Researcher: The target is a YcxB family protein from Flavobacterium.

Target sequence: MKENFKNRIGVTSKLLFKEDVLEVFSKDIGSSELNFSGFENISEIKDYFFIALKTGLNIMIPKSEIKNVETLRDELKMITEKKGISFISELEWEWK

Starting minibinder: MEIRTIPIGFLNASNLNGDFDDDDDDDDPDFRMLLSLLARQFPDIDEDELKTAVRYFLYRERRQ

Predicted starting complex, target first:
């Protein structure tokens, strides 16, 4: 049995989806608010969601770390509908 | 409203070299930089899965 990086899973952040902002709480950095008006689009592929900000920053969310992917997908879709931006689902995307 | 405790990664398009057109990922400095950053954030995720995320990000950002 090989324990290879299990104890070093990356910084766990708490995400709170409020009415118009996403709050991100990181233990070592503190908190930040990301206004939904700053989102450009939200996309997904087989194993990831990506929230693209208008600044060029993307938040990557690995689906393997989420207990209920469908609930998160529904919440992300609601944000895109509310803000009139695209939810881009590319579940069949593969690098050639 | 729901609080979720999940690890997230950050990928920044701001300093990407938009002129890179080599089809070998190992020679793409943007690819190597982003892969290194994600690997530090997610040491337990298989490298091939992290590469997929970086390739998709670059695919999306370079098609502009």
């Amino acid at each position: 049995m090989k324990e290879n990086f299990k104890n070093r899973i990356g910084v766990t952040s708490k995400l709170l989806f409020k009415e118009d902002v996403l709050e991100v709480f990181s233990k070592d950095i503190g908190s930040s608010e990301l206004n939904f008006s700053g989102f450009e689009n939200i996309s997904e592929i087989k194993d990831y969601f990506f929230i693209a900000l208008k600044t060029g920053l993307n938040i990557m969310i690995p689906k393997s770390e989420i207990k209920n992917v469908e609930t998160l997908r529904d919440e992300l879709k609601m944000i895109t509908e509310k803000k009139g931006i695209s939810f881009i689902s590319e579940l069949e995307w593969e690098w050639k | 409203m729901e609080i979720r405790t999940i690890p997230i990664g950050f990928l920044n398009a701001s300093n990407l070299n938009g002129d890179f057109d080599d089809d070998d990922d190992d020679d793409d400095p943007d690819f190597r930089m982003l892969l290194s950053l994600l690997a530090r954030q997610f040491p337990d995720i298989d490298e091939d899965e992290l590469k997929t995320a970086v390739r998709y990000f670059l695919y999306r950002e370079r098609r502009q």

Modeller: Every structure and binding change here is a computer prediction, not a measurement.

Researcher: The first round makes the binder replacement Thr52→Asp. This helix threonine rests against the target's Trp93. What happens?

Modeller: The ranking is essentially unchanged, so the starting design remains the parent. Aspartate only grazes target Ile45 and Trp93, but binder Arg55 now reaches Trp93, which may compensate.

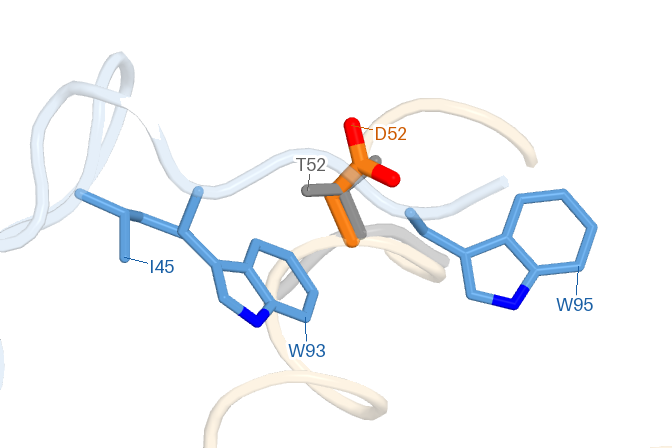
Thr52→Asp near target Ile45, Trp93 and Trp95, with the old side chain gray, the new one orange and target residues blue. Each close-up shows one of several predicted models, with close polar atoms joined by dashes; the text counts only contacts that most of the models share.

Researcher: What about Phe10→Ile + Glu49→Lys + Ala53→Val? Phe10 touches target Leu57 and Ile59, Glu49 has a backbone hydrogen bond to target Tyr48, and Ala53 meets target Tyr48 and Phe50.

Modeller: That comes out behind in the prediction. Ile10 loses Ile59 and Lys49 loses the hydrogen bond, although Val53 adds target Met60. Either loss could matter, but the effects can't be separated.

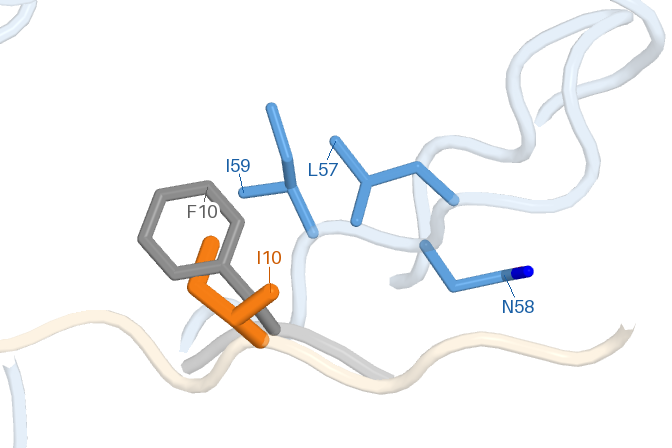
Phe10→Ile beside target Leu57, Asn58 and Ile59.

Researcher: And Glu2→Pro + Arg4→Tyr + Arg55→Lys? Glu2 sits near the target's like-charged Glu75. Arg4 forms a salt bridge with Glu75, touches target Leu72 and pairs backbones with target Leu15. Arg55 lies on target Trp95.

Modeller: It ranks level with the parent, which stays. Pro2 removes the repulsion and bonds to target Phe17 through the backbone. Tyr4 gives up the salt bridge but touches Phe17 and bonds to Leu72's backbone, while Lys55 keeps Trp95. Gains and losses may cancel.

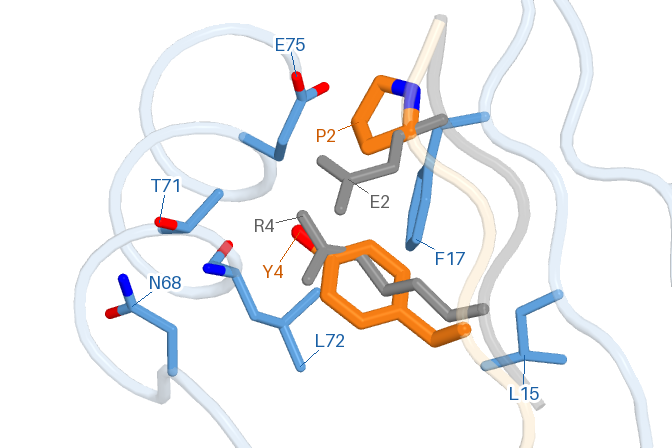
Arg4→Tyr and Glu2→Pro near target Phe17, Leu72 and Glu75.

Researcher: How does Leu11→Gly + Leu50→Met fare? Leu11 contacts target Phe50 and pairs backbones with target Asn58, while Leu50 just brushes target Tyr48.

Modeller: It is expected to hurt. Gly11 holds no stable contact, and Met50 remains peripheral. The binder shifts, breaking its Arg4's backbone bond to target Leu15. Glycine, flexible and lacking a side chain, probably loosens the strand.

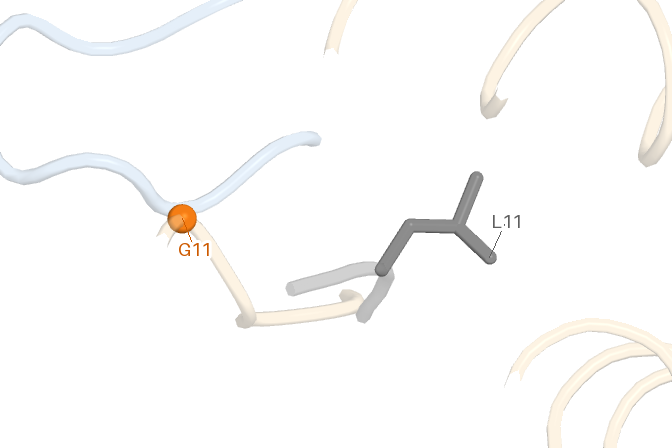
Leu11→Gly with the two binders overlaid and no target residue near enough to draw.

Researcher: Take Thr5→Arg + Arg55→Leu + Tyr56→Arg. Thr5 touches target Lys14, and Arg55 target Trp95. Tyr56 nestles among target Ser43, Ile45, Phe50, Glu90 and Trp93, hydrogen-bonding to Glu90.

Modeller: The predicted loss is large, and the binder can't be placed reliably. There are no trustworthy contacts to explain it, though removing the ring from that largely hydrophobic pocket is a plausible cause.

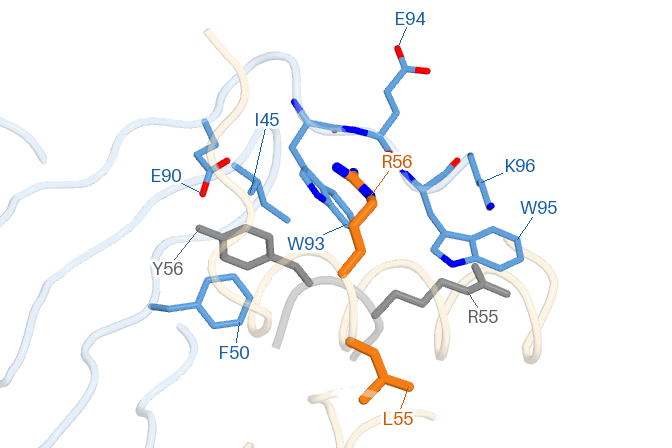
Tyr56→Arg and Arg55→Leu, overlaid on the parent's pose, near target Phe50, Glu90, Trp93 and Trp95.

Researcher: What does Arg4→Tyr + Ile6→Thr + Phe10→Leu do? Arg4 and Phe10 have their original contacts. Ile6 pairs backbones with target Ser13 and touches target Leu15 and Ile66.

Modeller: This ranks better and becomes the parent. Tyr4 spreads across target Phe17, Ile66, Leu72 and Glu75, hydrogen-bonding to Glu75 and Leu72's backbone. Thr6 and Leu10 preserve their predecessors' contacts. The ring seems well suited, but it brought no net gain with different companions, so it can't take sole credit.

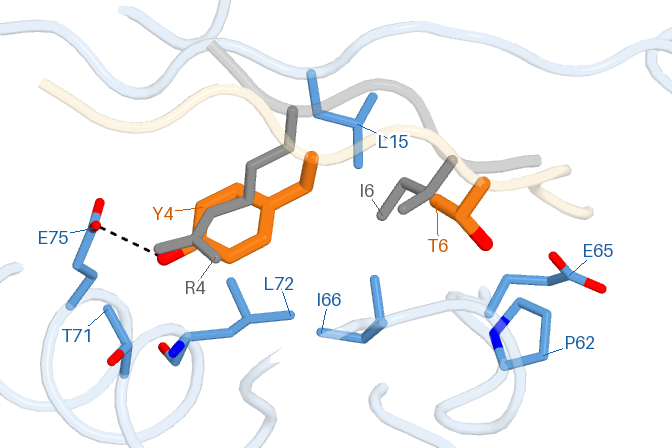
Arg4→Tyr and Ile6→Thr near target Leu15, Ile66, Leu72 and Glu75.

Researcher: Then Tyr4→Gln + Leu38→Thr? Tyr4 covers the patch you just described, and Leu38 leans on target Met60.

Modeller: The pair is computed to be unfavorable. Thr38 still meets Met60, but Gln4 loses target Phe17, Glu75 and both side-chain hydrogen bonds. Glutamine probably can't cover the surface that the ring does.

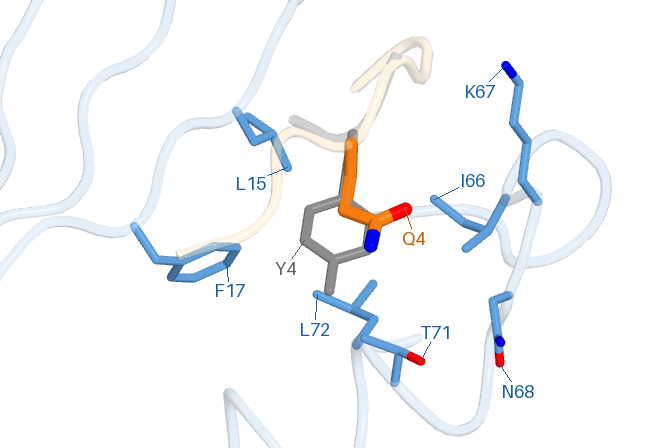
Tyr4→Gln near target Phe17, Ile66 and Leu72.

Researcher: Consider Phe42→Met + Glu49→Thr. Phe42 lies against target Met60 and Pro62, and Glu49 has its backbone bond to target Tyr48.

Modeller: That comes out ahead in the prediction and is carried forward. Thr49 keeps the bond and adds packing against Tyr48. Met42 retains only Pro62, while binder Leu11 and Phe57 pick up Met60. The helix may settle more snugly, though neither replacement is isolated.

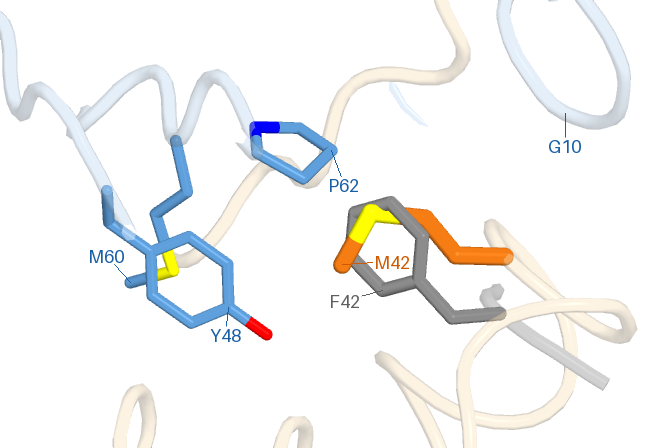
Phe42→Met near target Tyr48, Met60 and Pro62.

Researcher: What of Tyr4→Gln + Leu11→Met + Met42→Val? Tyr4 covers the patch around target Leu72, Leu11 holds target Asn58 and Met60, and Met42 touches target Pro62.

Modeller: It ranks far worse. Gln4 and Met11 merely skim the target, both losing their backbone pairing, and Val42 has no lasting contact. Loosening both binder strands at once likely explains the size of the drop.

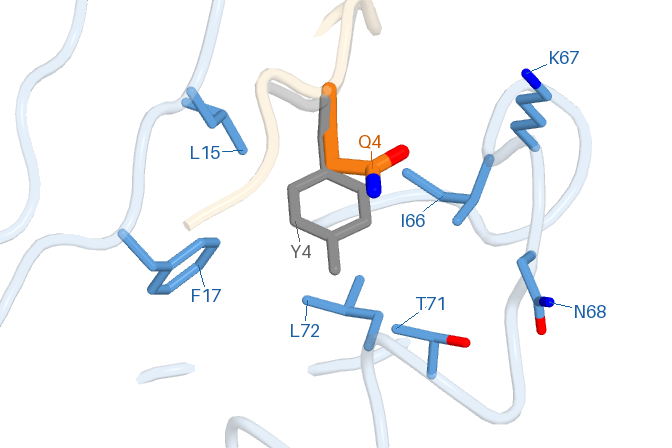
Tyr4→Gln near target Leu15, Phe17 and Leu72.

Researcher: And Ile8→Val + Tyr56→His? Ile8 tucks against target Leu15 and Ile59. Tyr56 fills its pocket, here hydrogen-bonding to target Ser43 and Glu90.

Modeller: This is expected to hurt badly, and no dependable binding arrangement emerges. Both side chains shrink, perhaps leaving hydrophobic surfaces uncovered. The result fits a need for tyrosine at 56, but Val8 could contribute.

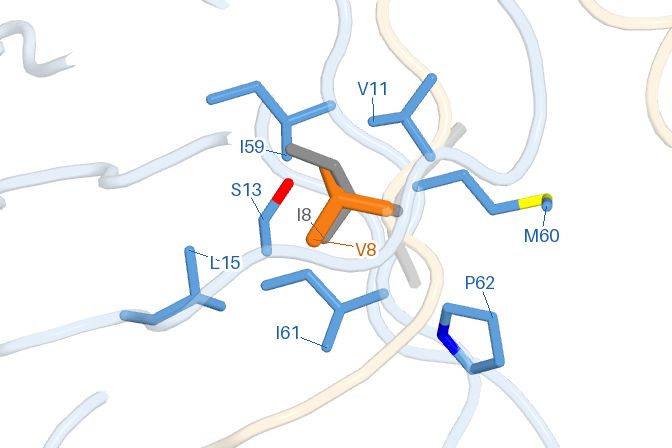
Ile8→Val near target Ser13, Leu15 and Ile59.

Researcher: What about Arg60→Pro alone? The arginine hydrogen-bonds to target Ser43.

Modeller: That is a predicted loss. Pro60 makes no consistent contact, and binder Tyr59 moves from target Trp93 to Trp95. Besides removing the bond, proline probably distorts the helix, since it lacks a backbone amide hydrogen.

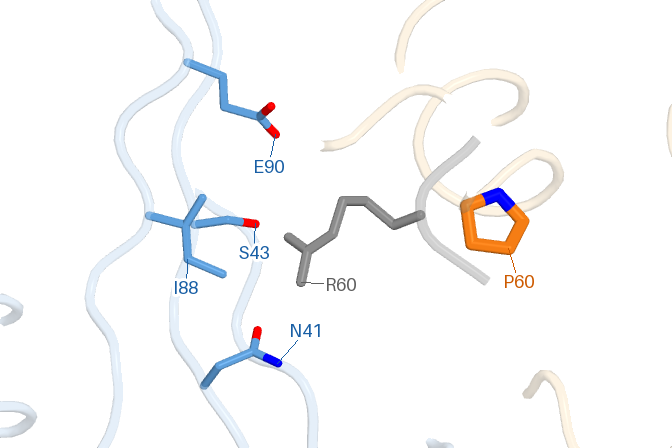
Arg60→Pro near target Asn41, Ser43 and Glu90.

Researcher: How does Leu11→Val do? The leucine pairs backbones with target Asn58 and touches target Met60.

Modeller: It is computed to be favorable, giving a new parent. Val11 keeps both contacts, while binder Thr49 reaches target Asp47, and binder Thr49 and Leu50 form new hydrogen bonds to target Tyr48. Beta-branched valine favors strands, so it may steady a pairing that the glycine and methionine variants lose.

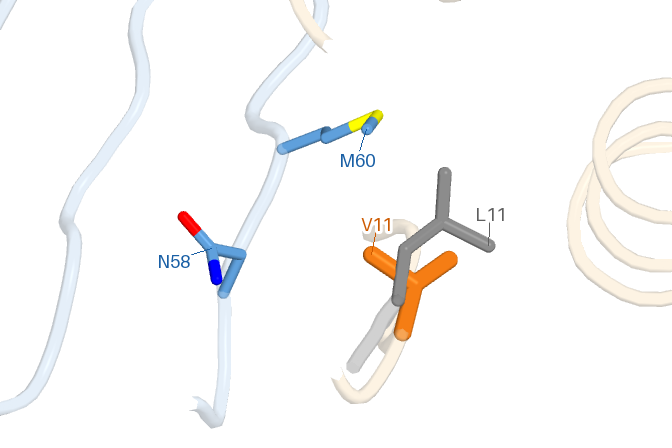
Leu11→Val beside target Asn58 and Met60.

Researcher: Take Ala53→Ser + Glu61→Pro. Ala53 sits against target Tyr48 and Phe50, and Glu61 hardly reaches target Asn58.

Modeller: The design falls far behind in the prediction, with its placement too uncertain to read. A hydroxyl facing aromatic rings could be costly, as could proline in the helix.

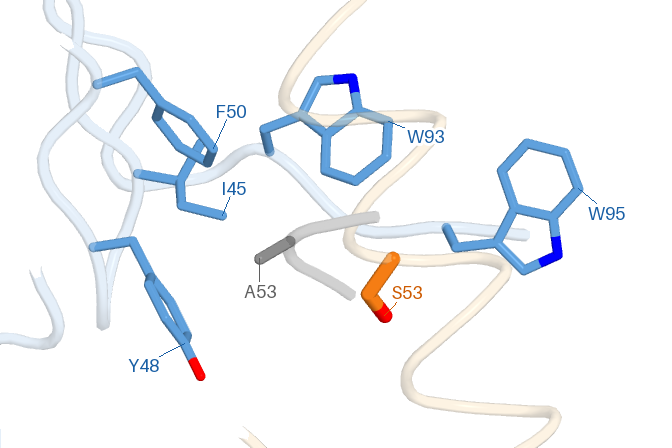
Ala53→Ser, overlaid on the parent's pose, near target Tyr48 and Phe50.

Researcher: And Glu2→Lys + Ala53→Val + Phe57→Tyr? Glu2 touches target Thr71, Ala53 the same two rings, and Phe57 target Asn58 and Met60.

Modeller: This ranks much worse. All three keep their partners, so their contacts don't explain it. Binder Thr49 and Leu50 do lose their hydrogen bonds to target Tyr48. Val53 appears in two losing designs and may crowd the helix, but it is never tried alone.

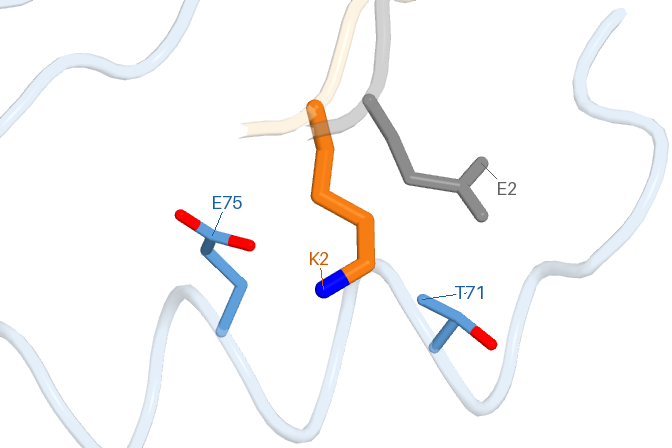
Glu2→Lys near target Thr71 and Glu75.

Researcher: What happens with Gly9→Thr? The glycine pairs backbones with target Met60.

Modeller: It is expected to hurt. The pairing survives, but the hydrogen bonds to target Tyr48 go, and binder Ala53 leaves target Phe50. A side chain here may nudge the neighboring helix out of position.

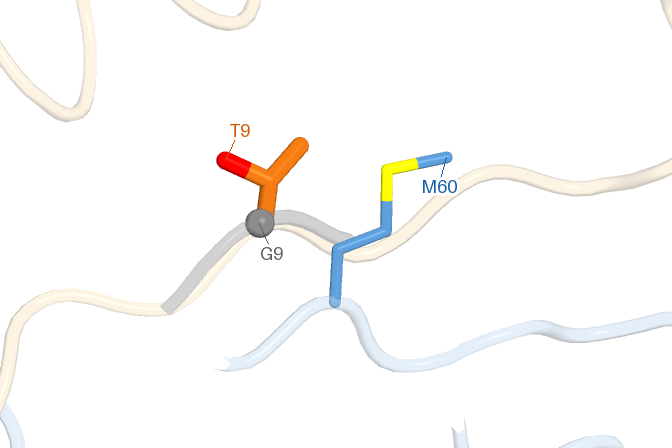
Gly9→Thr beside target Met60.

Researcher: And Ile45→Val? This loop isoleucine touches target Pro62.

Modeller: The prediction is about even, and the parent stays. Val45 still reaches Pro62, apparently enough. The hydrogen bonds to target Tyr48 disappear here too, so their loss alone is unlikely to explain the preceding drops.

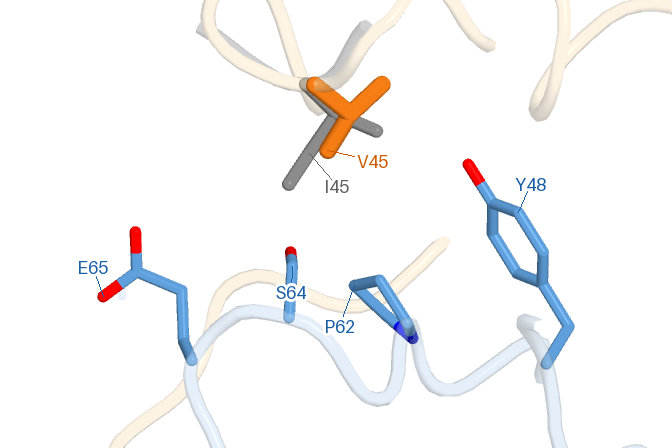
Ile45→Val near target Tyr48, Pro62 and Glu65.

Researcher: Which design ranks best overall?

Modeller: The one carrying Arg4→Tyr + Ile6→Thr + Phe10→Leu + Leu11→Val + Phe42→Met + Glu49→Thr. It ranks far better than the start, with a confidently predicted interface.

Its sequence: MEIYTTPIGLVNASNLNGDFDDDDDDDDPDFRMLLSLLARQMPDIDEDTLKTAVRYFLYRERRQ

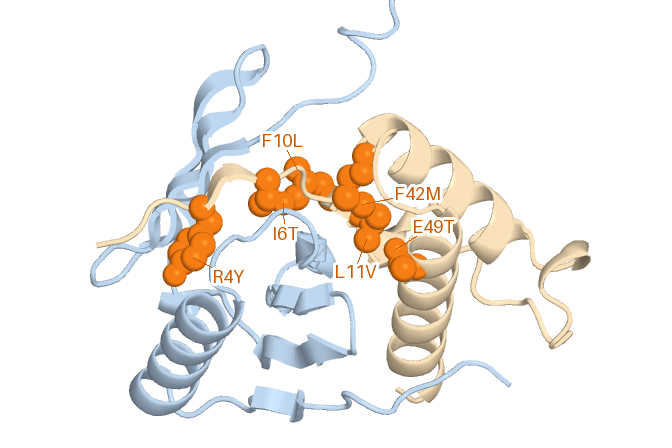
The final complex, with the target pale blue, the binder pale orange and side chains differing from the start as orange spheres.

Researcher: So what does this target want from a binder?

Modeller: The predictions favor two short strands, pairing with target Ser13 and Leu15 on one side and Asn58 and Met60 on the other. Along them, they favor binder Tyr4 over the patch around target Leu72, hydrophobic Ile8 and Leu10 against target Ile59, glycine at 9 and compact, beta-branched valine at 11.

On the binder's helix, they favor Thr49 and small, nonpolar Ala53 against target Tyr48, Tyr56 between target Phe50, Glu90 and Trp93, and Arg60 reaching target Ser43. Binder positions 45 and 52 tolerate the changes tried.

They argue against threonine at 9 and proline at 60. With less certainty, since these changes come in groups, they also argue against glutamine at 4, glycine or methionine at 11, and replacing Ala53 or Tyr56.